# Mutating an antibody Fv against a CdiI immunity protein

The target is a CdiI immunity protein domain-containing protein from Enterobacterales.

Target sequence: MDKNIEKPCELDNLVIIYFGQDCDIFDENCDFDNLLNEYLNTSSAFSLRMLLANLSELNGQSDRYEVLLGRYNGEFAPERWGLTAQEWLDIVNQRLIDYMHEKGYSTELSHF

Starting Fv, numbered sequentially along each chain: VH: QVQLQQSGPRLVRPSQTLSLTCAISGDSISSRKASWSWIRQSPSRGLEWLGRTRVGKKRRDDYAVSVKSRITVNPDTSRNQFTLQLNSVTPEDTALYYCARIVRSPGRQPLPFEYWGQGTLVTVSS VL: QSALTQPASVSGSPGQSITISCTGTSSDVGRYNFVSWYQQHPDKAPKVLLYEVSKRGSGVSSRFSGSKSGNTASLTISGLQAEDQADYHCSSFVSGRGYVFGGGTKLTVL

Backbone model:
């Protein structure tokens, strides 16, 4: 099993850019929901499908926390929001699916 | 419109502290969207990012591992400037030092260093 | 001793195309699309050409293009002109580490 994501992925934008140490660029208080809304509202349907694929791949891995820590180092820090890594992933995944359904975006992953 | 003007000594003796100043015009050091960096250049190592400060709502500083134990980057909001302080210098710290700015915004990530100071050649020699 | 490897020099004639490589590792260039390129003329500060592998900075000619394959990013300059004679630097942003740079490439226009 691969312990690190080997290639660029959409999750990089979410974790490093929106939820990173400079998150107050997007929301003054770095509120979790506000940051996630900013990402969702400024991302294309294609980018959101890529994120869904990334999360689905991670969800199938028993070592997904180690994978995130290995790839993102200190930029992945769910404890900043009082969350475990599992809780962070579950909330993001559910919000992504709900947002895509609300917008009428396809959640089909058969091609990727 | 944004200009970064550097000042500081050009000769520093080994074991002393290197201090440089970068004065900002056309922007505010307190801008929530701007990050203020020091970068140096030498023939042997090329360009090397040293560290940054961002004032924002909460100040955030990050330093390169190679200098983390010796470096401080300090904002001075009253003078609209920031400083590099590099302690315990050796001849390997001889380089051309630049200050630089990044502005972050949605959809352009991570942004390059778009604005640079004029450069200050610092020699570390006894 | 730079973190990323670039050729020390490249050359070309006016009107030709050249490519400058920037090789890192699976932990930097290969891991993220956070690659930038800078042009530096003598006694001047660097000026951004490309960011995010292939996006051009403001006012940068379409003669400059970028790509990446595996752990190697590439800058291509088409239609070489005398003013393209300069040093070229690549960089990669690495989460948790900051910015790393290549050693630079001197381009000579013959």
């Amino acid at each position: 099993m691969d312990k690190n994501i080997e290639k660029p992925c959409e999750l990089d934008n979410l974790v490093i850019i929106y939820f990173g140490q400079d998150c107050d660029i997007f929301d003054e208080n770095c509120d979790f929901d506000n940051l996630l809304n900013e990402y969702l509202n400024t991302s294309s349907a294609f980018s959101l499908r890529m994120l869904l694929a990334n999360l689905s791949e991670l969800n199938g891995q028993s070592d997904r926390y180690e994978v995130l820590l290995g790839r993102y180092n200190g930029e992945f820090a769910p404890e900043r929001w009082g969350l475990t890594a599992q809780e962070w992933l579950d909330i993001v995944n559910q919000r992504l699916i709900d947002y895509m359904h609300e917008k009428g975006y396809s959640t089909e992953l058969s091609h990727f | 419109q944004v200009q970064l003007q550097q000042s500081g000594p050009r000769l520093v003796r080994p074991s002393q502290t290197l201090s440089l100043t970068c004065a900002i015009s056309g922007d505010s050091i307190s801008s929530r969207k701007a990050s203020w960096s020091w970068i140096r250049q030498s023939p042997s190592r090329g360009l090397e990012w040293l560290g940054r400060t961002r004032v924002g709502k909460k100040r955030r500083d990050d330093y390169a591992v190679s200098v983390k134990s010796r470096i401080t980057v300090n904002p001075d909001t009253s003078r609209n400037q920031f400083t590099l302080q590099l302690n315990s210098v050796t001849p390997e710290d001889t380089a051309l030092y630049y200050c630089a700015r990044i502005v972050r915004s949605p959809g352009r990530q991570p942004l390059p260093f778009e604005y640079w100071g004029q450069g200050t050649l610092v020699t570390v020699s006894s | 001793q730079s973190a990323l490897t670039q050729p020390a020099s490249v050359s070309g004639s006016p009107g030709q195309s050249i490519t400058i490589s920037c090789t890192g590792t699976s932990s930097d260039v290969g891991r993220y699309n956070f690659v930038s390129w800078y042009q530096q003329h003598p006694d001047k500060a660097p000026k951004v050409l490309l960011y995010e592998v292939s996006k051009r900075g403001s006012g940068v000619s379409s003669r400059f293009s970028g790509s990446k394959s595996g752990n190697t990013a590439s800058l291509t300059i088409s239609g070489l002109q005398a003013e393209d004679q300069a040093d070229y630097h690549c960089s990669s942003f690495v989460s948790g580490r900051g910015y790393v740079f290549g050693g630079g490439t001197k381009l000579t226009v013959l």

All structures and binding outcomes here are computed predictions, and none has been measured.

## Light S95I

Light S95, in CDR-L3, rests against target I16 and hydrogen-bonds to the backbone of target Y72, while its own backbone bonds to target N73. With isoleucine here, the mutant ranks far worse than the starting design, which remains the parent sequence. No reliable complex is predicted, so there are no new contacts to inspect. A larger, branched side chain may simply not fit.

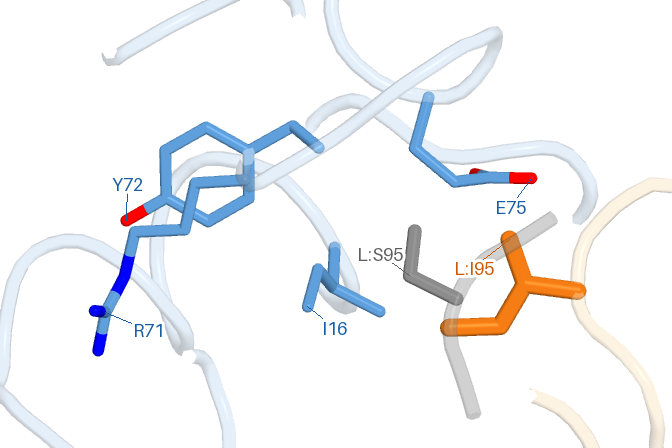
Light S95I near target I16, R71, Y72 and E75, with the old side chain in gray, the new one in orange and target residues in blue. Here and below, any dashes link polar atoms that lie close in one sampled model; the discussion ignores those that don't recur across predictions.

## Heavy R32K

Heavy R32, in CDR-H1, hydrogen-bonds to the backbone of target D24 and I25. Swapping it for lysine leaves the ranking about the same, and the mutation is not kept. Lysine only grazes those residues, which suggests that the arginine's hydrogen bonds add little, at least while the position stays positive.

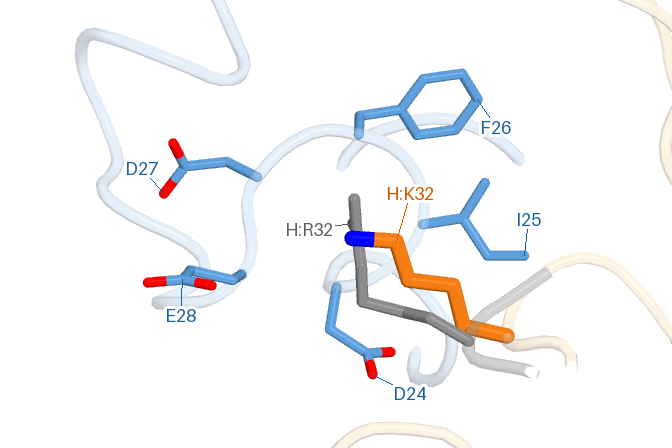
Heavy R32K beside target D24 through E28.

## Light R31K

Light R31, in CDR-L1, makes a backbone hydrogen bond to target R71 and also lies against it, bringing like charges together. The predicted effect of lysine is positive, and this mutant becomes the parent sequence.

Light K31 keeps the backbone bond without the close approach of charges, so reduced repulsion is a plausible reason. Nearby, light F34 gains contact with target I17, while light Y32 and S95 lose their hydrogen bonds to the target's R71 to N73 stretch. Those bonds appear to be dispensable.

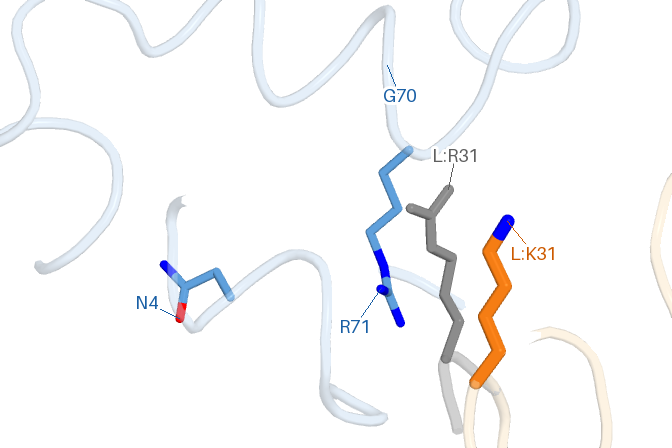
Light R31K with target N4, G70 and R71.

## Heavy R54Y

Heavy R54, in CDR-H2, forms salt bridges with target D22 and D24 and lies against D22 and I25. The tyrosine mutant ranks far worse and is dropped. The model cannot place it on the target with confidence. Tyrosine offers bulk but no positive charge, and this parent sequence probably depends on charge pairing at the acidic patch.

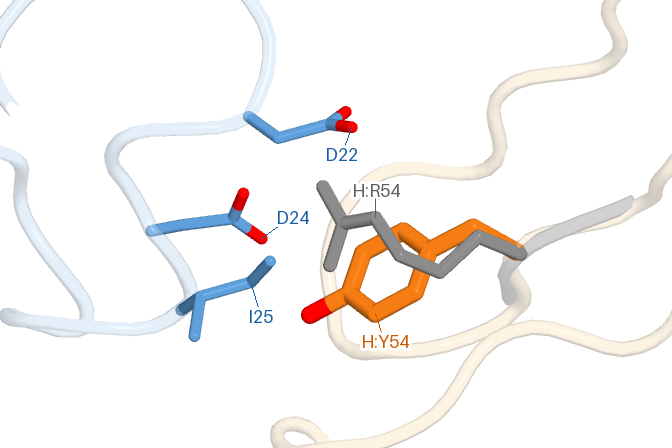
Heavy R54Y laid onto the parent's pose, with target D22, D24 and I25.

## Heavy R104Y/Q109G with light R97Y

In CDR-H3, heavy R104 contacts target I25 and F26, and heavy Q109 hydrogen-bonds to target N13. Light R97, in CDR-L3, has no stable partner on the target. The triple mutant ranks better, and all three mutations enter the parent sequence.

The pose shifts. Heavy Y104 sits on target I25, heavy G109 makes no lasting contact, and light Y97 meets target Q21. Heavy P106 and G107 reach target T42, and light Y32 regains its bond to the target R71 backbone. Meanwhile, heavy R108 loses target E10 and S43, and light S95 leaves target I16. An aromatic ring may suit the nonpolar I25, and glycine may let the loop settle differently, but no single mutation can be credited.

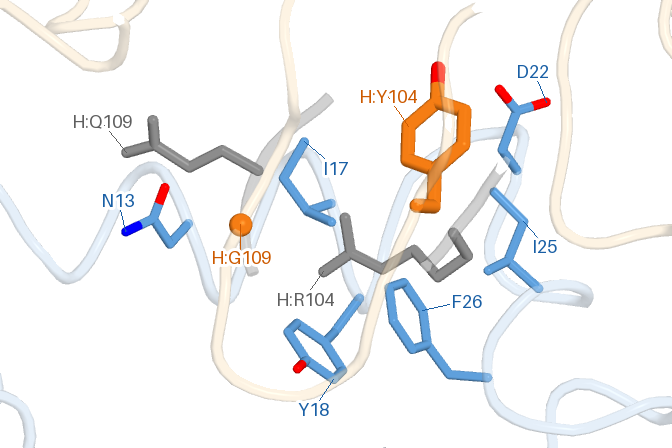
Heavy R104Y/Q109G with target N13, I17, Y18, D22, I25 and F26.

## Heavy R54Y with light G98T

Heavy R54 still pairs with target D22 and D24 and touches I25, while light G98, in CDR-L3, has no consistent target contact. The predicted effect of changing both is roughly neutral, and neither is carried forward.

Heavy Y54 hydrogen-bonds to target D24 and lies against D24 and I25, while light T98 finds no partner. Hydrogen bonds rearrange elsewhere, with gains that include heavy D62 to target Q21 and light Y97 to the target I16 backbone. These contacts may offset the lost salt bridges. Because the parent sequence has also changed since heavy R54Y was tried alone, the tolerance cannot be assigned to light G98T.

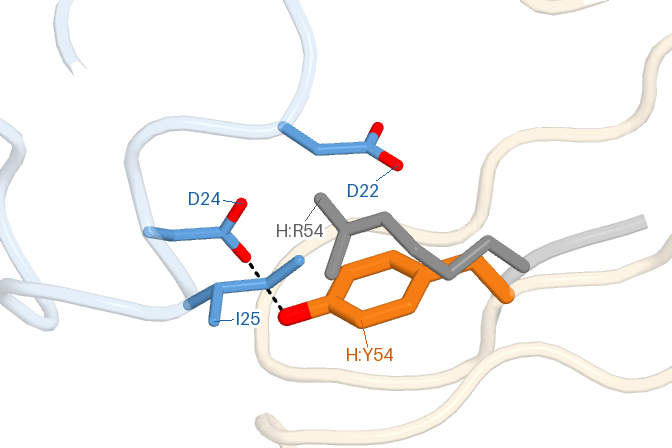
Heavy R54Y beside target D22, D24 and I25.

## Heavy Y104V with light Y32L

Heavy Y104 touches target I25. Light Y32, in CDR-L1, lies across target D12, I16 and Y72 and bonds to the R71 backbone. Replacing both tyrosines with aliphatic residues has a large negative predicted effect, so the parent sequence stands. No dependable pose emerges. The smaller side chains may fail to cover the same surface, though either mutation could be responsible.

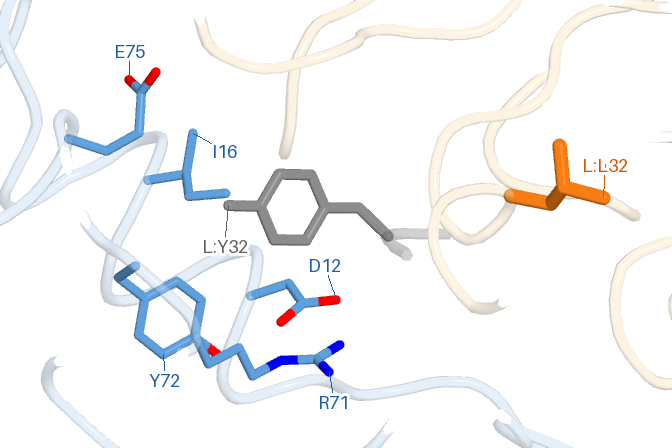
Light Y32L laid onto the parent's pose, with target D12, I16, R71, Y72 and E75.

## Light Y97A

Light Y97 rests on target Q21. Trimmed to alanine, it gives a mutant that ranks about level with the parent sequence, which keeps its tyrosine. Alanine has no stable target contact, and light S95 picks up target E75. The ring therefore seems unimportant to the earlier triple mutant's gain, although removing the original arginine could still have mattered.

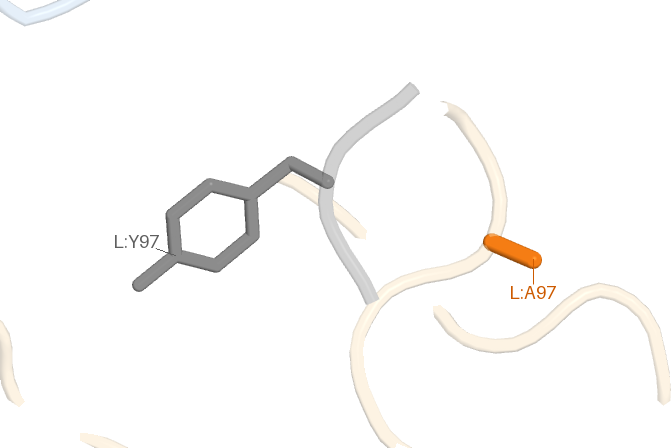
Light Y97A, with the old binder laid onto the new pose and no target residue near enough to draw.

## Heavy S105I with light F34Y

Heavy S105, in CDR-H3, only brushes target F26. Light F34, in CDR-L1, contacts target D12, N13, I16 and I17. This pair ranks better and is adopted into the parent sequence.

Light Y34 stays against target I17 and hydrogen-bonds to both the side chain and backbone of N13, whereas heavy I105 has no persistent contact. Light K31 takes over the bond to the target R71 backbone from light Y32, which also leaves target Y72, and heavy G107 loses its bond to target T42. A hydroxyl that engages a polar neighbour while the ring covers a nonpolar one is an attractive explanation, but neither mutation is tested alone.

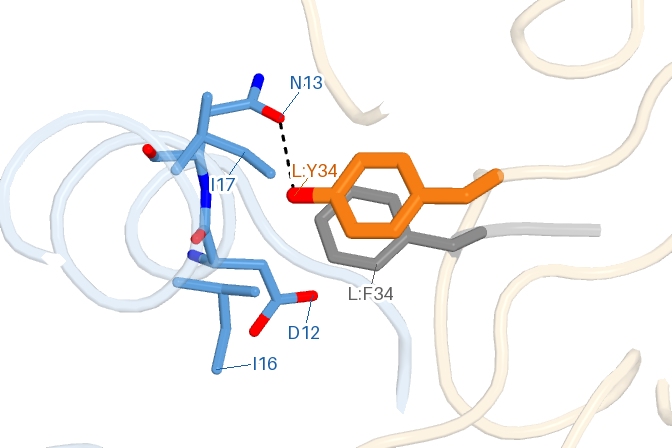
Light F34Y with target D12, N13, I16 and I17.

## Heavy P106L with light Y32V/G96Q

Heavy P106, in CDR-H3, sits on target T42, and light Y32 covers target D12 and I16. The backbone of light G96, in CDR-L3, hydrogen-bonds to target E75. The mutant ranks far worse and is discarded.

Each replacement makes only glancing contact: heavy L106 with target E38 and T42, light V32 with target P8 and D12, and light Q96 with target E75. Light K31 also loses the bond from its backbone to target R71. Removing a ring and altering loop-shaping proline and glycine residues could each loosen the fit.

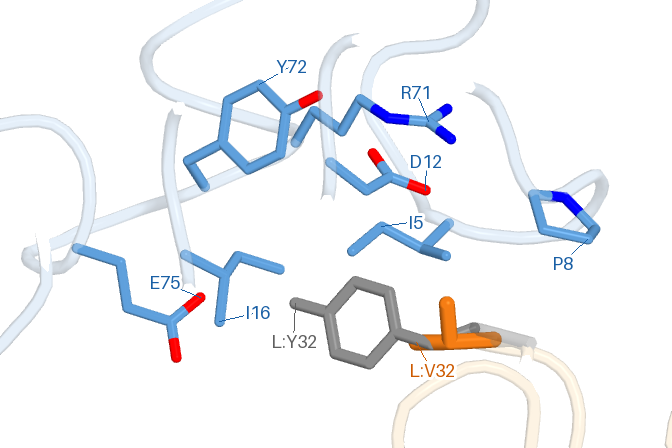
Light Y32V among target residues including P8, D12, I16 and Y72.

## Heavy R54Y on the updated parent sequence

Heavy R54 retains its salt bridges to target D22 and D24 and its contact with I25. With tyrosine as the only change, the predicted effect is negative, and arginine stays. Heavy Y54 lies against target D24 and I25, but lacks both the salt bridges and the hydrogen bond seen alongside light G98T. The cost of losing this charge seems to depend on what other contacts can compensate.

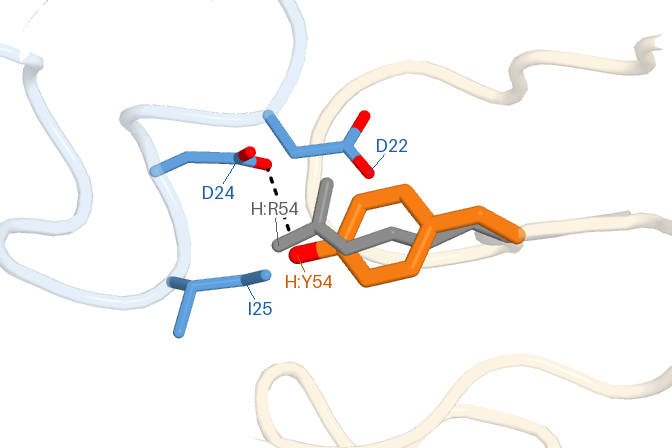
Heavy R54Y with target D22, D24 and I25.

## Heavy R54Y/R60T with light N33D

Heavy R54 pairs with target D22 and D24. Heavy R60, also in CDR-H2, lies against target Q21 and bonds to its backbone, close to the like charge of target R80. Light N33, in CDR-L1, touches target P8. Together the mutations rank far worse, and none is kept.

The predicted complex is too uncertain to supply contacts. Removing two positive charges and adding a negative one plausibly weakens the modelled attraction to this largely acidic site.

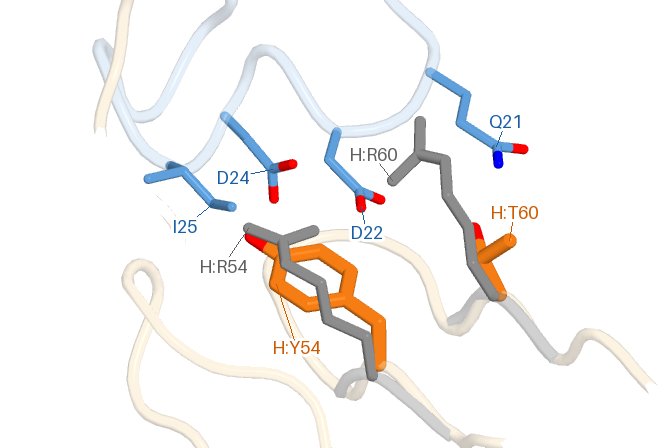
Heavy R54Y/R60T laid onto the parent's pose, with target Q21, D22, D24 and I25.

## Heavy R52I

Heavy R52, in CDR-H2, forms a salt bridge with target D22. Isoleucine has a strongly negative predicted effect, leaving the parent sequence unchanged. The model finds no convincing binding geometry. A short nonpolar side chain cannot pair with aspartate, so the lost salt bridge is the likely cause.

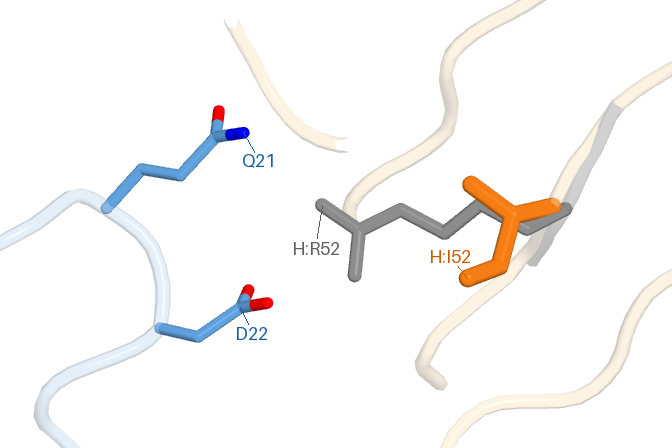
Heavy R52I laid onto the parent's pose, with target Q21 and D22.

## Heavy R54S

Serine replaces the arginine that spans target D22, D24 and I25. The mutant ranks far worse and is set aside. Heavy S54 holds no stable contact, and heavy P106 loses target T42. Heavy R60 now forms a salt bridge with target D22, apparently without making up the difference. Serine probably lacks both the charge and the reach that this position favors.

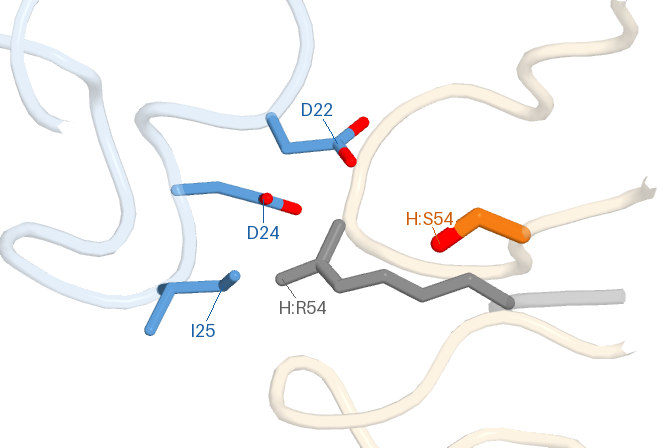
Heavy R54S with target D22, D24 and I25.

## Heavy R54Y/R60T

These mutations replace the arginines facing the target's D22/D24 patch and Q21, this time leaving light N33 intact. The predicted effect is negative and large, and the parent sequence is retained. Again no trustworthy pose appears, so light N33D is not needed for a steep drop. Heavy R54Y alone is less damaging on this parent, which suggests that heavy R60 helps despite nearby target R80, at least once heavy R54 is gone.

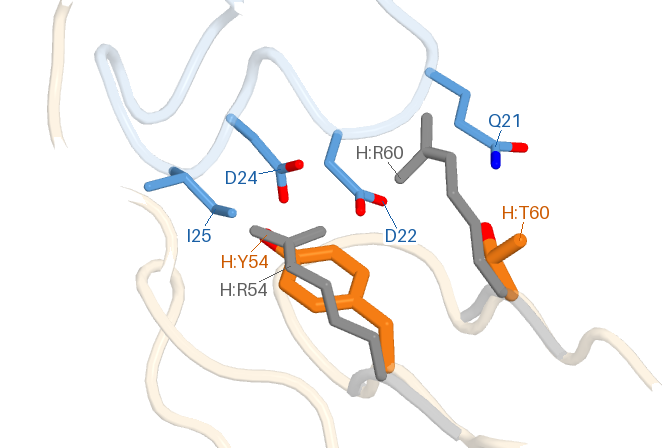
Heavy R54Y/R60T overlaid on the parent's pose beside target Q21, D22, D24 and I25.

## Heavy Y104L with light Y32W/G96S

Heavy Y104 contacts target I25, light Y32 covers target D12 and I16, and the light G96 backbone bonds to target E75. This combination ranks worse and is not adopted.

Heavy L104 still meets target I25, and light W32 covers target D12, I16 and Y72. Light S96 loses the hydrogen bond and only skims target Q21 and E75. Packing also increases elsewhere, so the contacts do not clearly explain the drop. Losing glycine's flexibility or its bond is one possibility that this mutant cannot isolate.

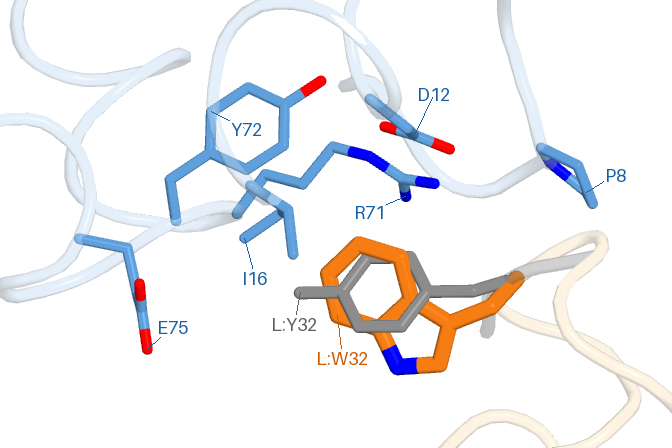
Light Y32W among target residues including D12, I16, R71 and Y72.

## The final design

The best design carries heavy R104Y/S105I/Q109G and light R31K/F34Y/R97Y. It ranks far better than the start, and its interface is predicted with confidence.

Final sequence: VH: QVQLQQSGPRLVRPSQTLSLTCAISGDSISSRKASWSWIRQSPSRGLEWLGRTRVGKKRRDDYAVSVKSRITVNPDTSRNQFTLQLNSVTPEDTALYYCARIVYIPGRGPLPFEYWGQGTLVTVSS VL: QSALTQPASVSGSPGQSITISCTGTSSDVGKYNYVSWYQQHPDKAPKVLLYEVSKRGSGVSSRFSGSKSGNTASLTISGLQAEDQADYHCSSFVSGYGYVFGGGTKLTVL

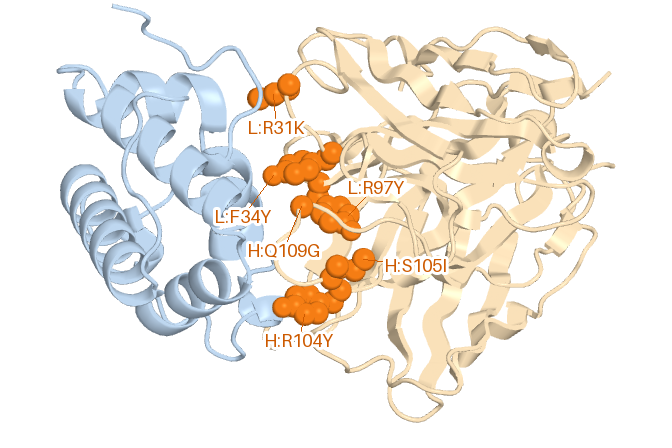
The whole final complex, with the target in pale blue, the binder in pale orange and side chains that differ from the start as orange spheres.

## What this target wants from a binder

The predictions favor long, positive side chains facing target D22 and D24, supplied by heavy R52 and R54, with heavy R60 alongside at target Q21. Isoleucine at heavy 52 and serine at heavy 54 are heavily penalized, and tyrosine at heavy 54 at best breaks even. Beside target R71, lysine is preferred to arginine at light 31.

The best-ranked design also places tyrosines on the target's helical isoleucines: heavy Y104 on I25, light Y32 on I16, and light Y34 on I17, where it also bonds to target N13. This evidence comes from combined mutations, as does the support for heavy P106 at target T42 and light G96 at target E75.

Lysine at heavy 32 and alanine at light 97 are tolerated. The predictions argue against removing positive charge from heavy 52 and 54, putting isoleucine at light 95, or replacing light Y32 together with CDR3 contact residues.